# A nanobody against the strand edge of 8-oxo-dGTP diphosphatase

A glutamate marks this site on 8-oxo-dGTP diphosphatase from Bacteroidales. It lies near one end of an exposed stretch of β-strand, beside a hydrophobic patch that extends to the C-terminal helix. The binder is a nanobody, numbered sequentially along its chain. All structures and binding outcomes here come from computational prediction, and none is an experimental measurement.

Target sequence: MIHYNVVAAVVCHNGKYLCMQKGKTKFEYTSYKWEFPGGKIEPGETPQQALARELMEEMEYPVEVGEELVTVNHEYPDFSITMTAFLCTPKAEADGFKRREHADSKWCSQEELKGLDWAAADVDVVRILL

Starting nanobody: EVQLVESGGGLVQAGGFLRLSCELRGSTSSPLSMAWFRQAPGKEREFVAGMDPLGRKTEFVKGRFTISRDNAKSTVYLQMSSLKPEDTAIYFCARSLIVIVNGERSTIYYWGRGTQVTVSS

Co-folded model of the target and the binder:
Amino acid sequence: MIHYNVVAAVVCHNGKYLCMQKGKTKFEYTSYKWEFPGGKIEPGETPQQALARELMEEMEYPVEVGEELVTVNHEYPDFSITMTAFLCTPKAEADGFKRREHADSKWCSQEELKGLDWAAADVDVVRILL
Amino acid sequence: EVQLVESGGGLVQAGGFLRLSCELRGSTSSPLSMAWFRQAPGKEREFVAGMDPLGRKTEFVKGRFTISRDNAKSTVYLQMSSLKPEDTAIYFCARSLIVIVNGERSTIYYWGRGTQVTVSS
């Protein structure tokens, strides 16, 4: 089974968290699910470097990467991940990101997080925020 | 290298007050998930209070022990009041990381040396 090391950004601004909806993916169980944005760590990167790079590539969104919130080990039917989630803050306008690959976005209060259809691994990150 | 340095322990009479400090030294971002534990002679180490990166508190000795944090000094505190002889213990500061495996939460702790608190009758 293929294993990926990934990072996720929990971007916080004015007491709300940036949530991103995936578009169609290869697998039904991740298609259109909600996530905290991020991606794979590439060889030679620190997790913080990977996170900043991924947000710039996917969203053109500069963030300050803060401390680790949680590490989630999750096994999907076709692959597994170790996902490290970091608390982040915007370096520029909070709404200044582009949605290059995401179908939707939403700033959620703590309570509103419960109402989204999260990707399975991201459910565990949401639980830390509640 | 990241280090946890506790201070503020000592001998105090019952009913007294102490403030324990735990300074996080080294190159790290602040704030962090921090906790206080204690271990009395012949007993297992037990959780006392904690604070997560969002600043949310969990305090098991309600009404008497309060956790707080000074981000500028990278320091977490345990304010102890109305001390009783049964509070006598070594108090440990810990940095914590939360790991979730298939929905099961566990916590990895990185411990300080501890500081002795002795409460006399």

That glutamate is the target's E67, and the nanobody's CDR1 rests against it. CDR3 runs alongside the strand, making backbone hydrogen bonds with target T71 and N73, while its I98 and I100 cover target V70 and I128. From CDR2, L54 meets target L87 and L129, and R56 reaches the end of the helix.

Each variant is built on the best design so far, called the reference, and compared with it. All replacements are in the nanobody.

## The CDR3 tip and the CDR2 contact patch

G103Y brings a large predicted loss. This CDR3 glycine only grazes target D124 and R127, and with tyrosine in its place the nanobody cannot be positioned reliably. The loop may need glycine's flexibility, or there may be no room for a ring beside the helix.

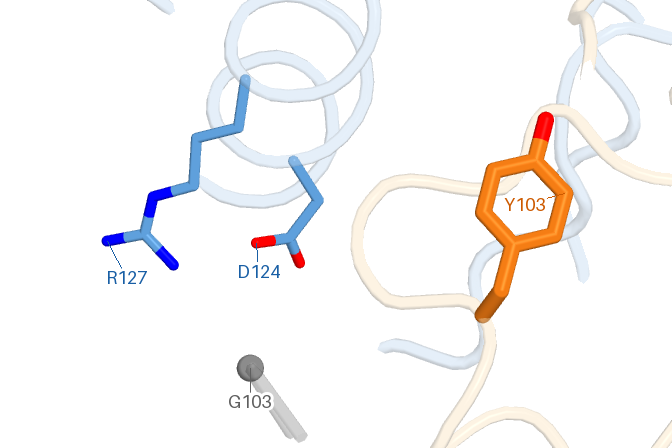
G103Y laid onto the earlier design's pose near target D124 and R127, with the old side chain gray, the new one orange and target residues blue, as in all close-ups. In every panel, a dashed line is a polar contact in that particular model; only those that persist from model to model count as bonds in the text.

With P53V, computed binding goes up. The CDR2 proline lies against target E67 and L69, and valine keeps those contacts while also reaching L87. Its branched side chain probably fills this largely hydrophobic patch better. The variant becomes the reference.

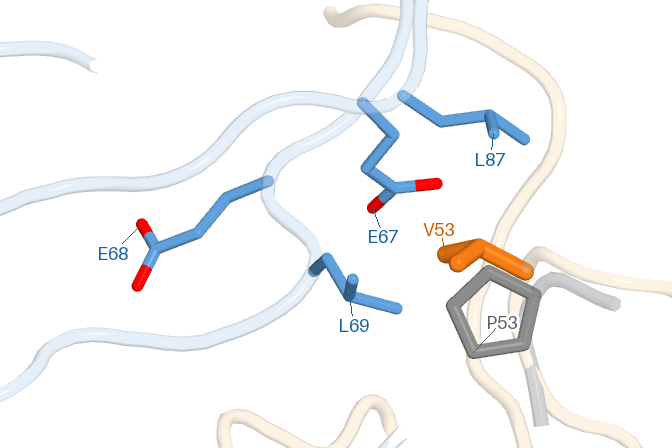
P53V with target E67, E68, L69 and L87.

V99I leaves computed binding about the same. Valine and isoleucine both merely brush target T71 and N73 from CDR3, so the extra carbon seems to find nothing to bury. The reference keeps valine.

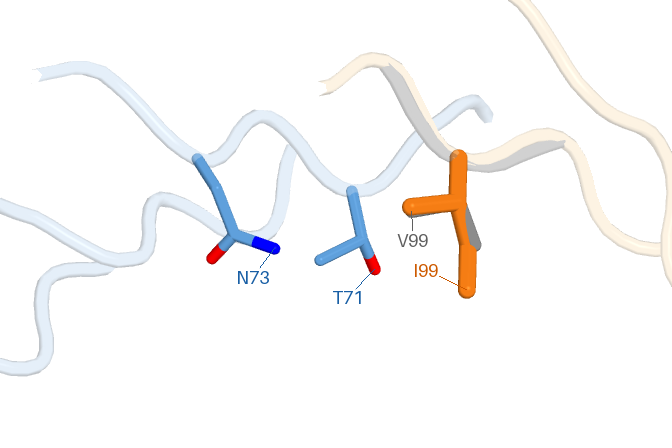
V99I beside target T71 and N73.

## Around E67 and the end of the helix

L32V also makes no real predicted difference and is not kept. In the reference this CDR1 leucine is only in marginal contact with target E67. Valine sits more closely against it, but the salt bridge from nanobody R95 to E67 disappears, and the two effects may offset each other.

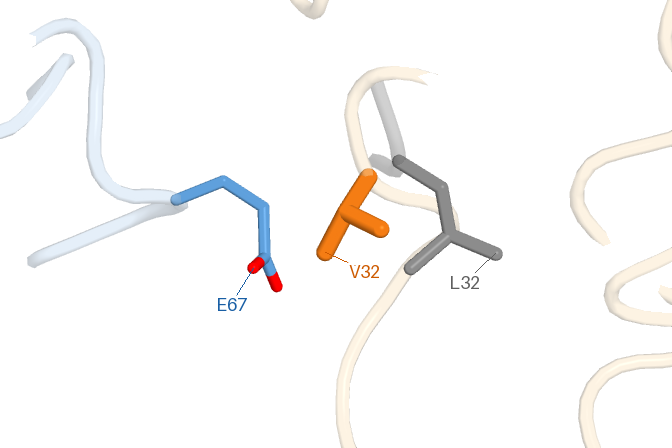
L32V next to target E67.

The R56W variant is predicted to bind far worse. The CDR2 arginine donates hydrogen bonds to the backbone of target I128, L129 and L130, whereas tryptophan finds no lasting contact. The R95 salt bridge to E67 goes as well. A helix leaves unpaired carbonyls at its C-terminal end, and a long, positively charged donor suits them in a way that a rigid ring presumably cannot.

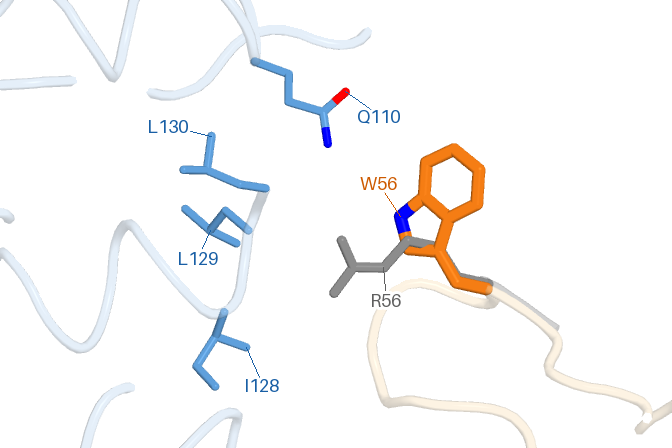
R56W with target Q110, I128, L129 and L130.

## CDR3 along the strand

Computed binding falls sharply with N102W. Tryptophan leans against target E75, but the main-chain hydrogen bond that N102 makes with target N73 is gone. Accommodating the ring probably pulls this end of CDR3 away from the strand, so a side-chain replacement costs a backbone interaction.

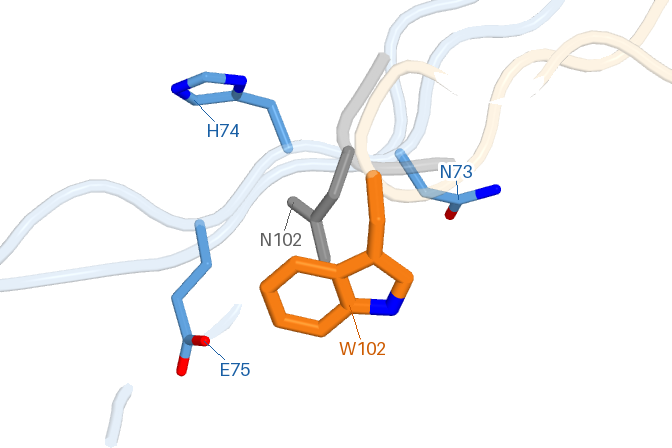
N102W near target N73, H74 and E75.

R95H/L97V/I100P/N102G gives a large predicted loss, and no dependable binding position emerges. In the reference these CDR3 residues supply the salt bridge to target E67, a contact with E68, the cover over V70, D124 and I128, and backbone bonds to T71 and N73. Proline lacks the amide hydrogen used in strand pairing, which makes I100P a suspect, but its effect cannot be separated from the others.

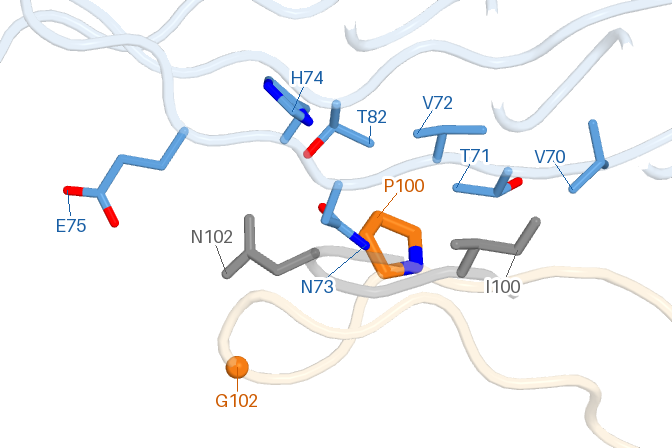
I100P and N102G laid onto the earlier design's pose along target V70 to E75, with T82 also drawn.

R95M is predicted to bind worse. Methionine is long but uncharged, so the salt bridge to target E67 is lost and position 95 no longer engages the target. Nanobody S30 gains a contact with E67, which evidently does not compensate. The charge appears useful, although L32V shows that the bridge can lapse without a net predicted cost while arginine remains.

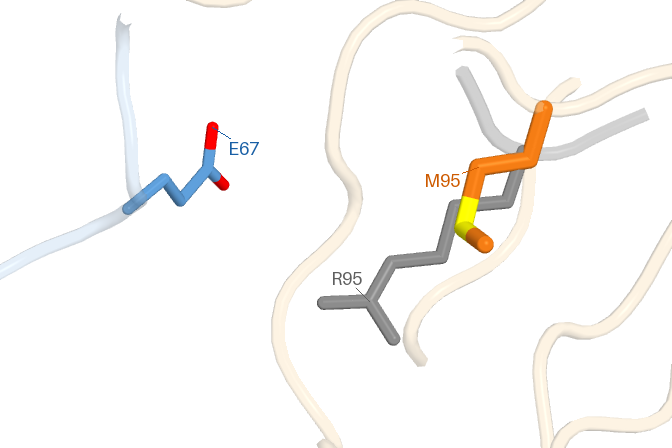
R95M and target E67.

With I100T, computed binding drops steeply. Isoleucine nestles against target V70, D124 and I128 while its backbone pairs with T71 and N73, and the threonine variant has no reliable placement. Threonine is also β-branched and comfortable in strands, so the likely problem is a smaller, polar side chain in a mostly hydrophobic spot.

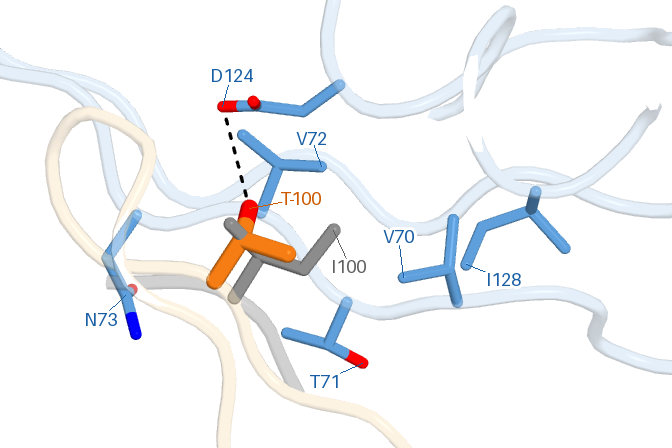
I100T with target V70, T71, V72, N73, D124 and I128.

V101N yields a predicted gain and becomes the reference. Valine simply rests against target N73, while asparagine forms a hydrogen bond with it. Neighboring side chains on a strand point in opposite directions, so position 101 probably faces a more polar setting than I100 does, one that an amide suits.

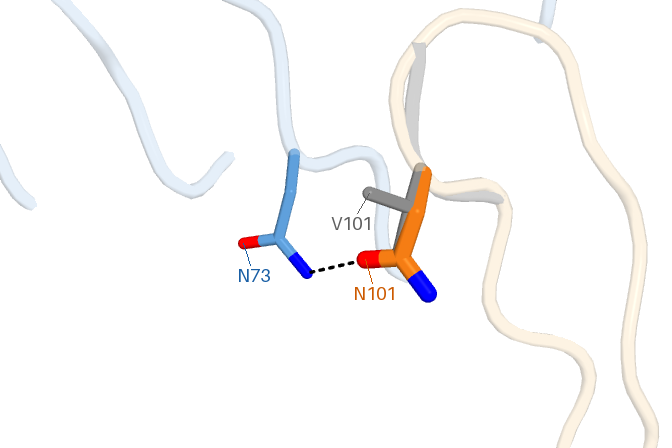
V101N beside target N73.

## The flanking loops and the core of CDR3

Computed binding holds level with S29G. The CDR1 serine touches target E67 and glycine makes no persistent contact, which suggests that this touch contributes little. The reference stays as it is.

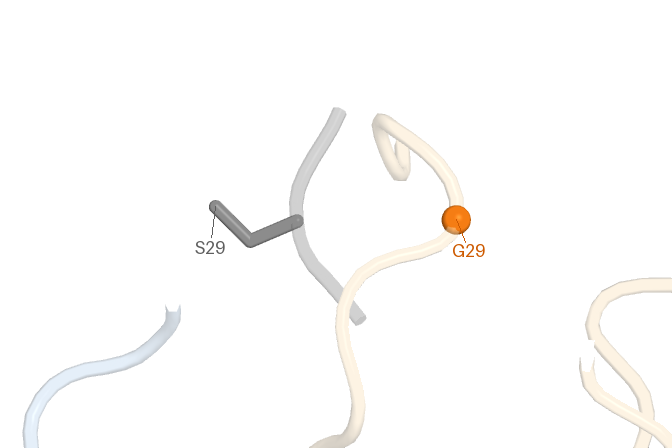
S29G, with the old binder laid onto the new pose and no target residue close enough to draw.

R56L produces a large predicted loss. In this reference the arginine bonds to the backbone of target I128 and L129, and leucine, with no side-chain donor, fails to hold any contact. Taken with R56W, this suggests that the helix end needs hydrogen bonds and perhaps positive charge, despite its hydrophobic side chains.

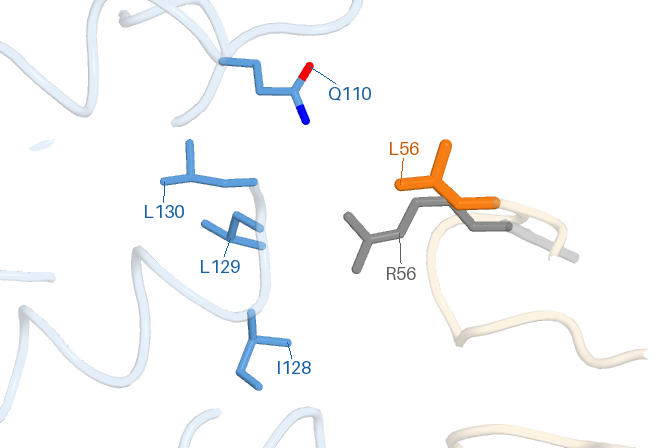
R56L with target Q110, I128, L129 and L130.

The P31V/I98L/V99S/N102D variant is predicted to bind much worse and cannot be placed with confidence. P31 and V99 make only glancing contacts in the reference. I98, however, covers target V70 and I128 and pairs with T71, and N102 bonds to the backbone of N73 and E75. Leucine and serine favor strands less than the residues they replace, and aspartate brings negative charge near E75. Any of these could contribute.

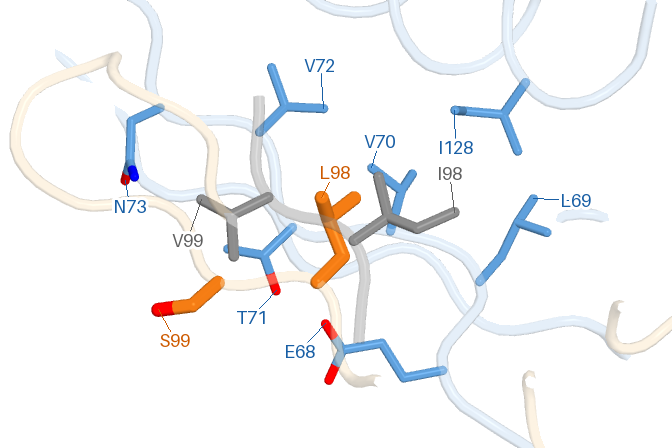
I98L and V99S laid onto the earlier design's pose along target E68 to N73 and near I128.

For S27A/R56Y/I100N/R105K, computed binding goes far down, again without a trustworthy placement. The reference has S27 hydrogen bonded to target E67, R56 at the helix end, I100 over V70, D124 and I128, and R105 just grazing I128. The single replacements at 56 and 100 make those positions the likeliest causes, though this variant cannot divide the blame.

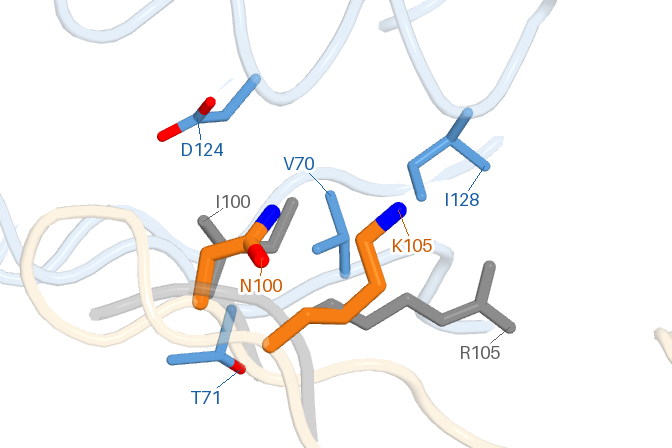
I100N and R105K with target V70, T71, D124 and I128.

## The acidic end of the strand

S33G/S96P/L97K/V99I is predicted to bind better, and the whole set enters the reference. Positions 33 and 96 have no stable target contact before or after, and position 99 still only skims target T71 and N73. The visible change is at 97 in CDR3, where leucine lay against target E68 and lysine now forms a salt bridge with it and a hydrogen bond to T71. That charge match is a plausible explanation, but it is not tested alone, and the glycine and proline could help by reshaping the loops.

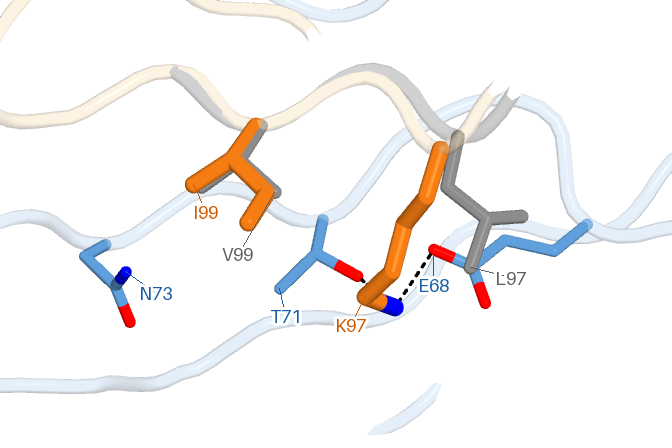
L97K and V99I with target E68, T71 and N73.

L32Y brings neither a predicted gain nor a loss and is not carried forward. Leucine has no sustained target contact in this reference, and tyrosine settles against target E67. As with valine, added contact from position 32 appears to be worth little overall.

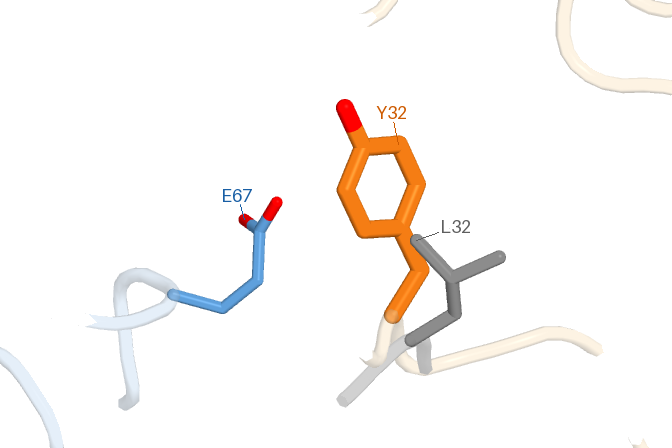
L32Y next to target E67.

## What the target asks of a binder

The best design carries S33G/P53V/S96P/L97K/V99I/V101N. It is predicted to bind far better than the starting nanobody, with a confidently modelled interface.

Final nanobody: EVQLVESGGGLVQAGGFLRLSCELRGSTSSPLGMAWFRQAPGKEREFVAGMDVLGRKTEFVKGRFTISRDNAKSTVYLQMSSLKPEDTAIYFCARPKIIINNGERSTIYYWGRGTQVTVSS

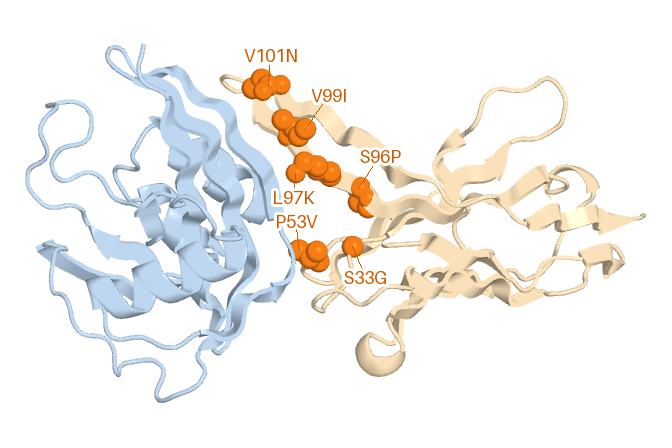
The whole final complex, with the target pale blue, the nanobody pale orange and the side chains that differ from the start as orange spheres.

The predictions favor a CDR3 that pairs with target T71 and N73 through the backbone of I98, I100 and N102. Position 100 needs a substantial hydrophobic side chain over target V70 and I128, while 101 does better with an amide that can bond to N73.

On one flank, they favor arginine at 56 for the backbone of target I128 to L130, and valine at 53 against E67 and L69. The neighboring L54 covers target L87 and L129, although it is never varied. At the acidic end, positive charge fits: R95 for target E67 and, less certainly, K97 for E68.

Positions 29 and 32 tolerate the replacements tried, and 99 accepts valine or isoleucine. The changes to avoid are hydrophobic or aromatic replacements for R56, removal of the charge at 95, a small polar residue at 100, and bulky rings at 102 or 103.